# Fitting a nanobody to the helices of Cmr5

How does a small binder cover a surface that is both oily and charged? This site on Cmr5, a CRISPR type III-B associated protein from Candidatus Verstraetearchaeota, mixes aromatics such as F69, F89 and F105 with acids such as E63, D65 and E92. Burying the rings can pay, but burying an unpartnered charge is costly.

Target sequence: MSTYDVLRKFAPDASQIVRYVYFKSLARAEQELSPIRNKLLPLGEIGRGFFDAMKGVYVSAKERDKTSFFMKLYRHGDPKEILQMAEKFKNEAFRSTADDYERGFLICWEIMLRTLSSLKEEYPDYPLKDEQPQAAEVKTEEESFEVAPRKKSKEKEKNRSKNKDKDKDKDKD

Starting nanobody: EVQLVESGGGVVQPGGSLRLSCVASRIRSSLRVIAWYRQTPGNQRDWLATIGIGDSTEYADSVKGRFTVSRDNAKNTVYLQMNSLRPEDTALYYCRDQMPLYWGQGTLVTVSS

All structures and binding outcomes here are computed, with nothing measured. Numbering runs sequentially along each chain, without an antibody scheme. Each candidate carries replacements in the nanobody and is compared with the parent, the best design so far.

1. R to Y at position 96, L to I at 101 and Y to F at 102 all fall in CDR3. The old residues respectively form salt bridges with target E63 and D65, pack against G56, V59 and S60, and hydrogen-bond to D52. Predicted outcome: loss of affinity. The binder shifts, and those salt bridges, the S60 contact and the D52 bond disappear. The lost polar pairings probably contribute.

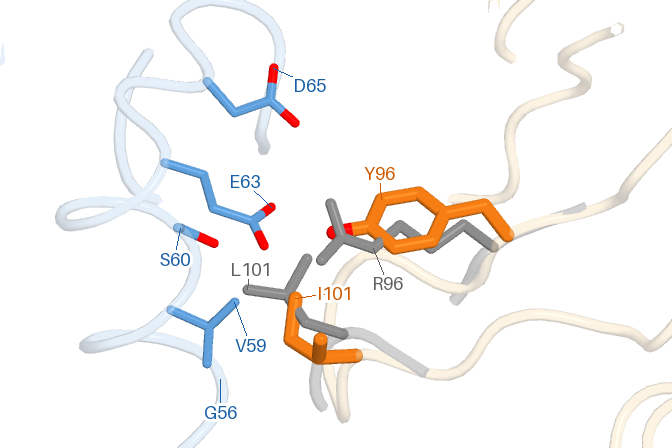
L101I and R96Y near target G56, V59, S60, E63 and D65, with old side chains gray, new ones orange and target residues blue. These views use one predicted model apiece and draw its polar contacts as dashes; the description keeps to bonds found in a majority of the models.

2. L to P at position 31 changes a CDR1 residue lying against target K88, F89 and E92. Swap it in and the nanobody is expected to bind more weakly. Proline keeps F89 and reaches L106 but loses the other two. Its short, rigid ring may cover this patch poorly.

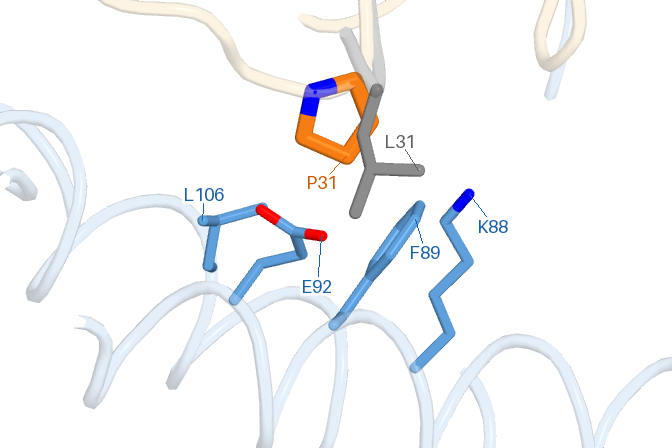
L31P with target K88, F89, E92 and L106.

3. V to L at position 33 (CDR1) comes with Q to W at 98 (CDR3). The valine rests on target F69, while the glutamine grazes D65 and T67 to F69. The pair seems to hurt predicted binding badly. No reliable pose emerges, so crowding near F69 is only a guess.

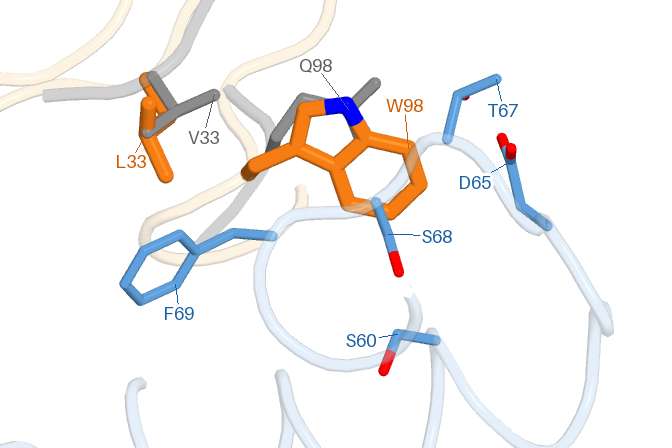
Q98W and V33L with target S60, D65, T67, S68 and F69.

4. L to Y at position 31 accompanies Y to T at 102, altering the contacts with target K88, F89 and E92 and with D52. Relative to the parent, they lower predicted affinity. The new tyrosine loses K88, and threonine finds no lasting partner, perhaps being too short. Either could be responsible.

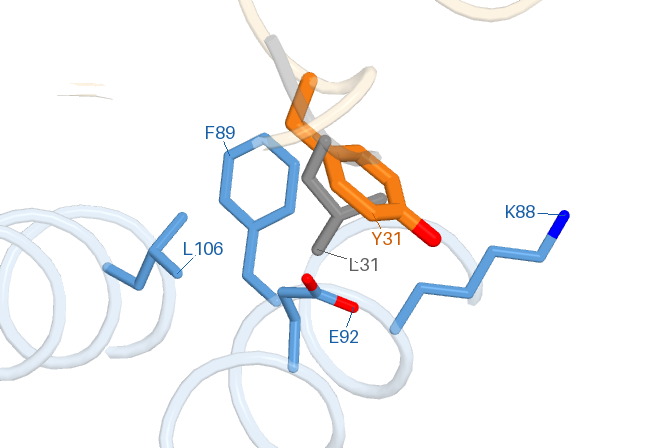
L31Y with target K88, F89, E92 and L106.

5. This candidate combines V to L at position 33, E to D at 58 (CDR2) and R to F at 96. The originals engage target F69, K72 and the E63/D65 pair, respectively. Predicted outcome: a large loss of affinity. The pose is uncertain, but phenylalanine cannot balance two acids, and aspartate has less reach than glutamate.

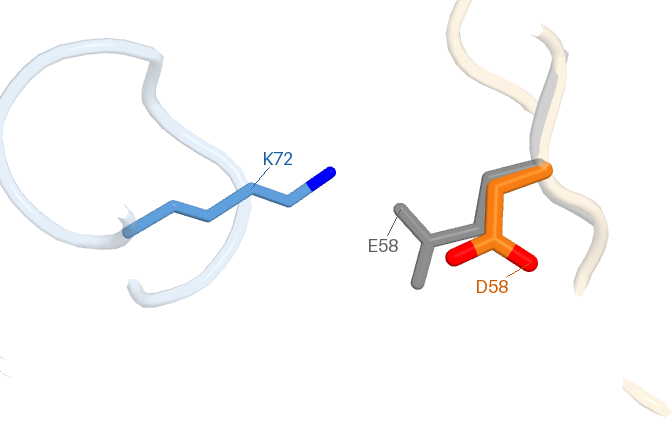
E58D near target K72, with the variant laid onto the parent's pose.

6. V to L at position 33 now joins E to Y at 58 and Y to H at 102, where the parent touches target F69, K72 and D52. With these, the modelled binder ends up far weaker. It has no dependable placement. Losing the charge opposite K72 may add to any strain at 33.

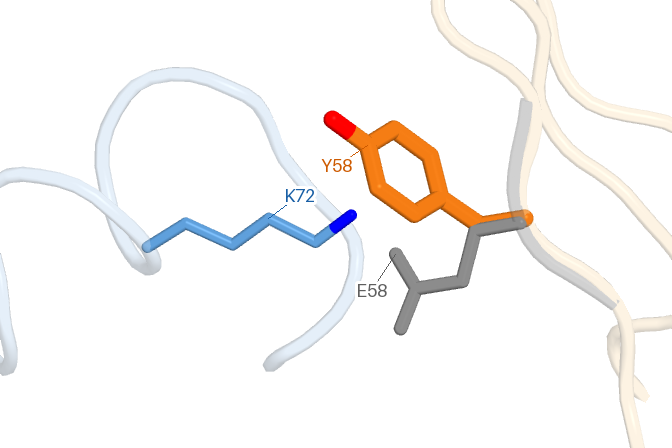
E58Y near target K72, overlaid on the parent's pose.

7. R to L at position 26 (CDR1) is paired with Q to I at 98. The arginine bridges to target E45, lies against Y101 and sits near the like-charged R48; the glutamine skims the D65 loop. These seem very damaging to predicted binding. The pose is unresolved, though both replacements remove polar groups beside polar partners.

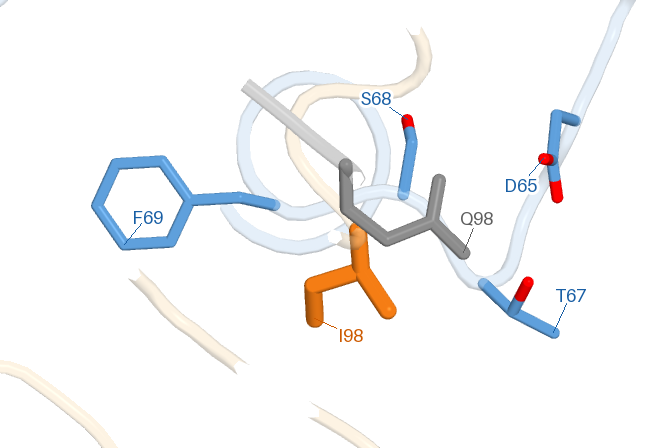
Q98I with target D65, T67, S68 and F69.

8. I to L at position 27 (CDR1) and L to D at 31 change residues touching target Y101 and F105, and K88, F89 and E92, respectively. Against the parent, predicted affinity falls sharply. No trustworthy pose results. An aspartate between oily F89 and acidic E92 is a plausible culprit.

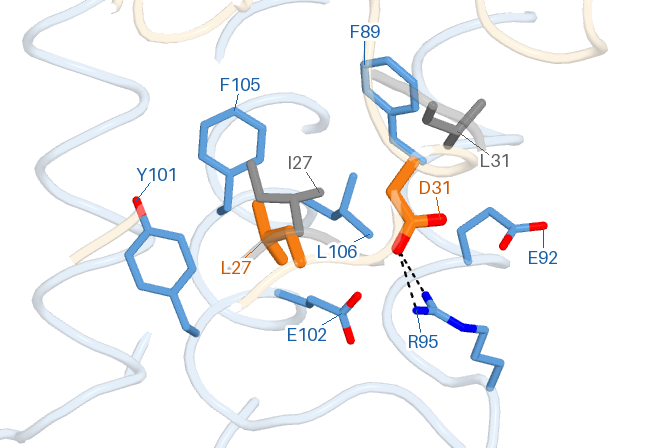
L31D and I27L with target F89, E92, R95, Y101, E102, F105 and L106.

9. S to R at position 29 changes a CDR1 serine that hydrogen-bonds to target E92 and, through backbone, E102. Predicted outcome: reduced affinity. The binder shifts, and arginine only brushes E102. Despite the nearby acids, a long cation apparently fits poorly.

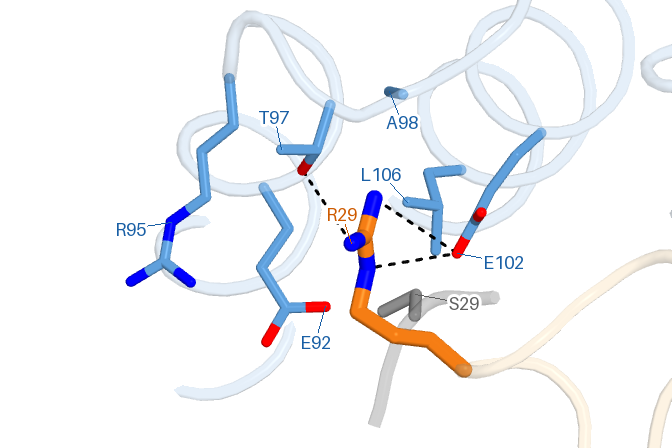
S29R with target E92, R95, T97, A98, E102 and L106.

10. I to Q at position 27 replaces a side chain resting on target Y101 and F105. Swap it in and the computed binder is stronger, becoming the new parent. Glutamine only grazes target D99 and E102, while binder Q98 gains a hydrogen bond to the T67 backbone. The interface may settle better overall, but the local contacts do not explain the gain.

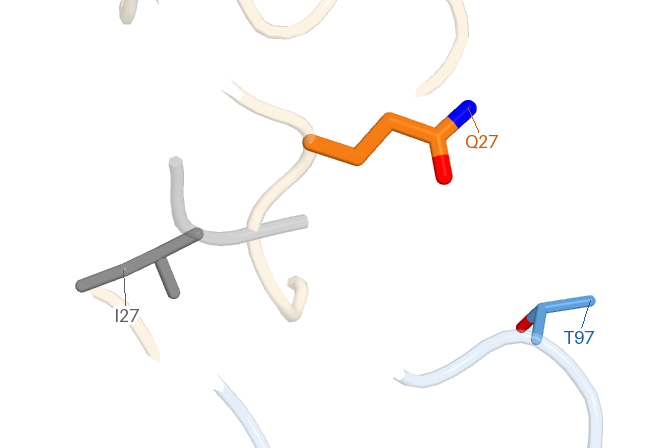
I27Q near target T97, with the old binder laid onto the new pose.

11. S to K at position 29 comes with Y to L at 102. In this parent, the serine lightly touches target E92, R95, E102 and L106, and the tyrosine bonds to D52. The pair seems to hurt predicted binding severely. No pose is convincing, though lysine may share arginine's difficulty at 29.

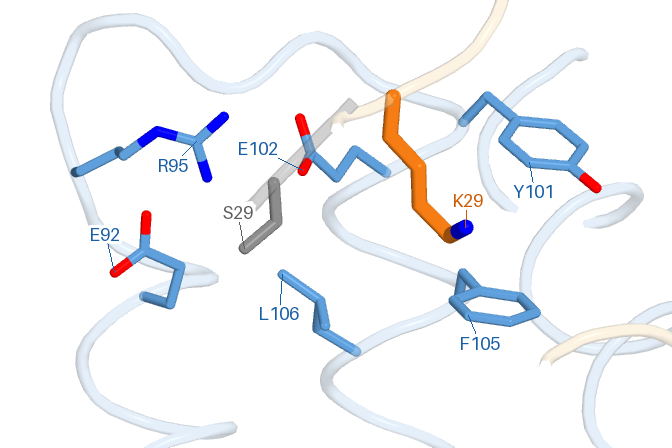
S29K overlaid on the parent's pose, with target E92, R95, Y101, E102, F105 and L106.

12. I to F at position 53 (CDR2) joins R to K at 96. The isoleucine nestles against target F69, M85 and F89, and the arginine pairs with E63 and D65. From the parent's baseline, predicted affinity drops steeply. Lysine keeps both salt bridges, but phenylalanine retains only F89, and binder Q98 loses a bond to T67. Poor ring fit is the likelier cause, though neither replacement is tested alone.

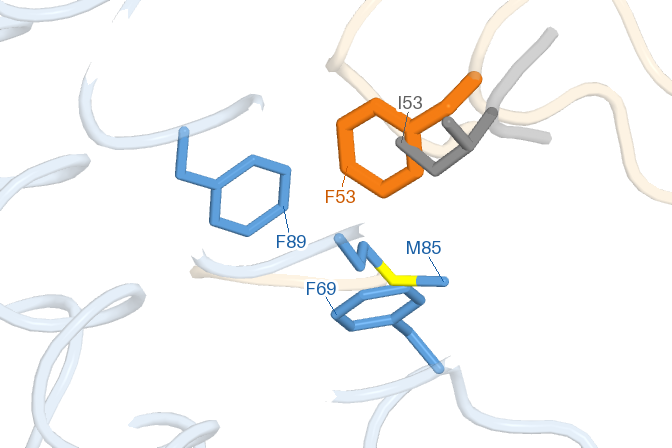
I53F with target F69, M85 and F89.

13. R to S at position 28 (CDR1), S to R at 29 and E to M at 58 arrive together. The first two originals skim the region around target R95 and E102; the glutamate pairs with K72. Predicted outcome: a major loss of affinity. The pose is undetermined. Arginine at 29 was already unfavorable alone, and methionine cannot form a salt bridge.

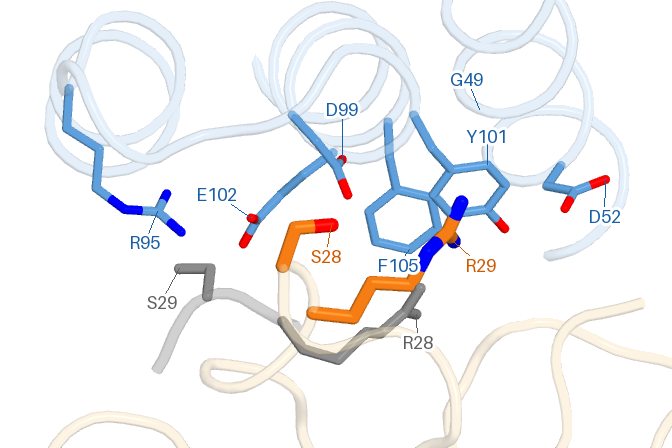
S29R and R28S overlaid on the parent's pose, near target D52, R95, D99, Y101, E102 and F105.

14. L to F at position 31 and V to L at 33 enlarge residues touching target K88, F89 and E92, and F69, respectively. With both, the nanobody is expected to be far weaker. The pose moves: leucine keeps F69, but phenylalanine migrates to target Y101, E102, F105 and L106, and CDR3 loses several contacts. The added bulk may displace the binder.

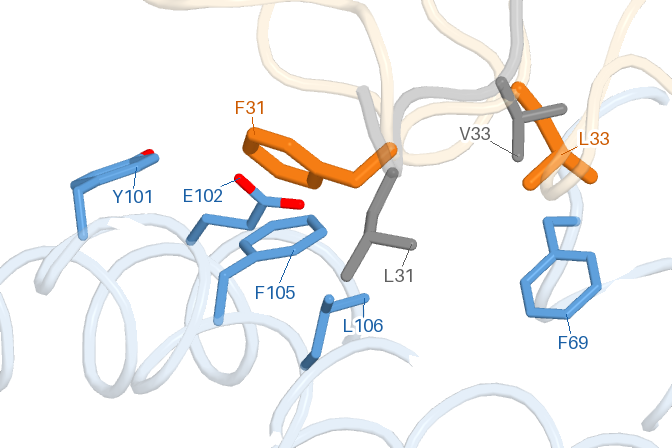
L31F and V33L with target F69, Y101, E102, F105 and L106, the old binder laid onto the new pose.

15. L to M at position 31 joins P to E at 100 (CDR3) and L to F at 101. The originals meet target K88, F89 and E92; F105; and G56, V59 and S60. The trio seems to help predicted binding and becomes the parent. Methionine keeps all three contacts and adds L106, perhaps through its flexibility. Glutamate adds a hydrogen bond to target Y101, phenylalanine lies against D52, K55 and V59, and binder E1 pairs with R48. No single replacement can claim the credit.

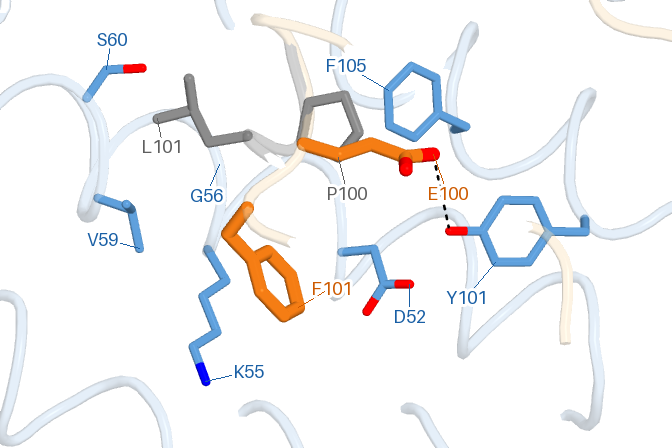
L101F and P100E with target D52, K55, G56, V59, S60, Y101 and F105.

16. E to A at position 100 and F to L at 101 revisit the residues touching target Y101 and F105, and D52, K55 and V59. Compared with the parent, they raise predicted affinity and are carried forward. Alanine keeps F105, leucine fits against G56, V59, S60 and S68, and binder Q98 regains a backbone bond with F69 lost in the previous step. Smaller side chains may seat CDR3 better.

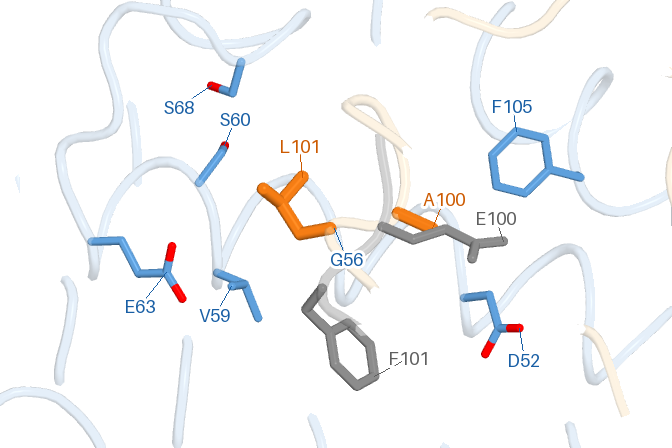
F101L and E100A with target D52, G56, V59, S60, E63, S68 and F105, the old binder laid onto the new pose.

17. Q to V at position 27, M to W at 31 and Q to R at 98 are combined. The first original grazes target E102, the second lies on F89, E92 and L106, and the third bonds to T67 and F69. Predicted outcome: a large loss of affinity. Valine contacts target Y101 and E102, tryptophan bonds to E92 and arginine bridges to D65. However, the pose shifts, binder Y37 loses T67 and I53 loses M85. The new contacts may come at the expense of overall fit.

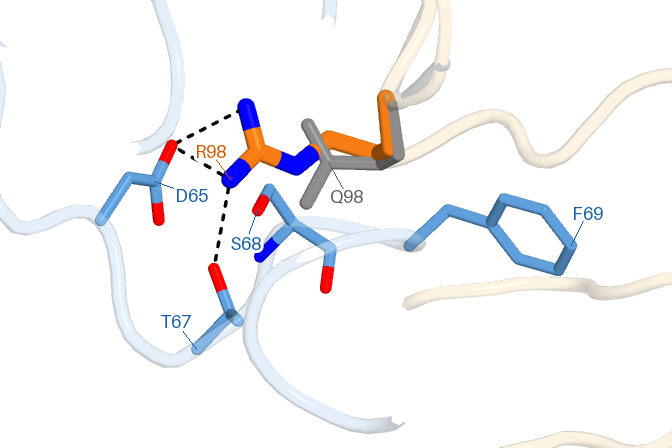
Q98R with target D65, T67, S68 and F69.

The best design is candidate 16, with a confidently modelled interface and much stronger predicted binding than the start. Its net replacements are I to Q at 27, L to M at 31 and P to A at 100.

Final nanobody: EVQLVESGGGVVQPGGSLRLSCVASRQRSSMRVIAWYRQTPGNQRDWLATIGIGDSTEYADSVKGRFTVSRDNAKNTVYLQMNSLRPEDTALYYCRDQMALYWGQGTLVTVSS

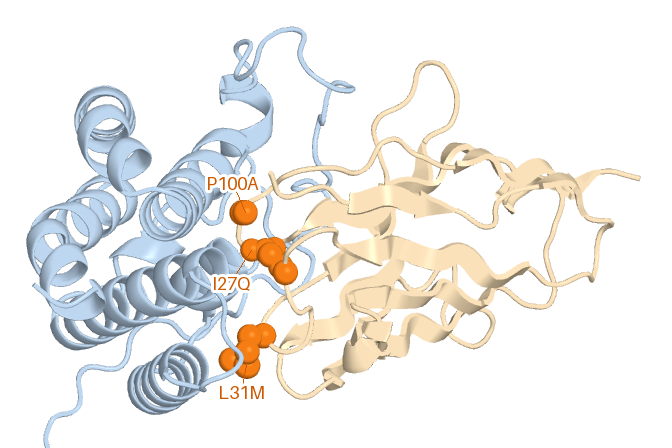
The final complex, with the target pale blue, the binder pale orange and side chains that differ from the start as orange spheres.

The predictions favor nonpolar side chains of moderate size over the target's aromatics. Binder M31, V33, I53 and M99 cover F69 and F89, A100 meets F105, and L101 lies along G56, V59 and S60. Around them, binder R26 pairs with target E45 and D99, E58 with K72, and R96 with E63 and D65, while Y37 and Q98 hydrogen-bond to the T67 loop. Glutamine is favored over isoleucine at 27.

They disfavor proline at 31 and arginine at 29, each tested alone. On the weaker evidence of combined replacements, they also argue against aromatics at 31 or 53, leucine at 33, replacing Q98 and giving up the binder's salt bridges.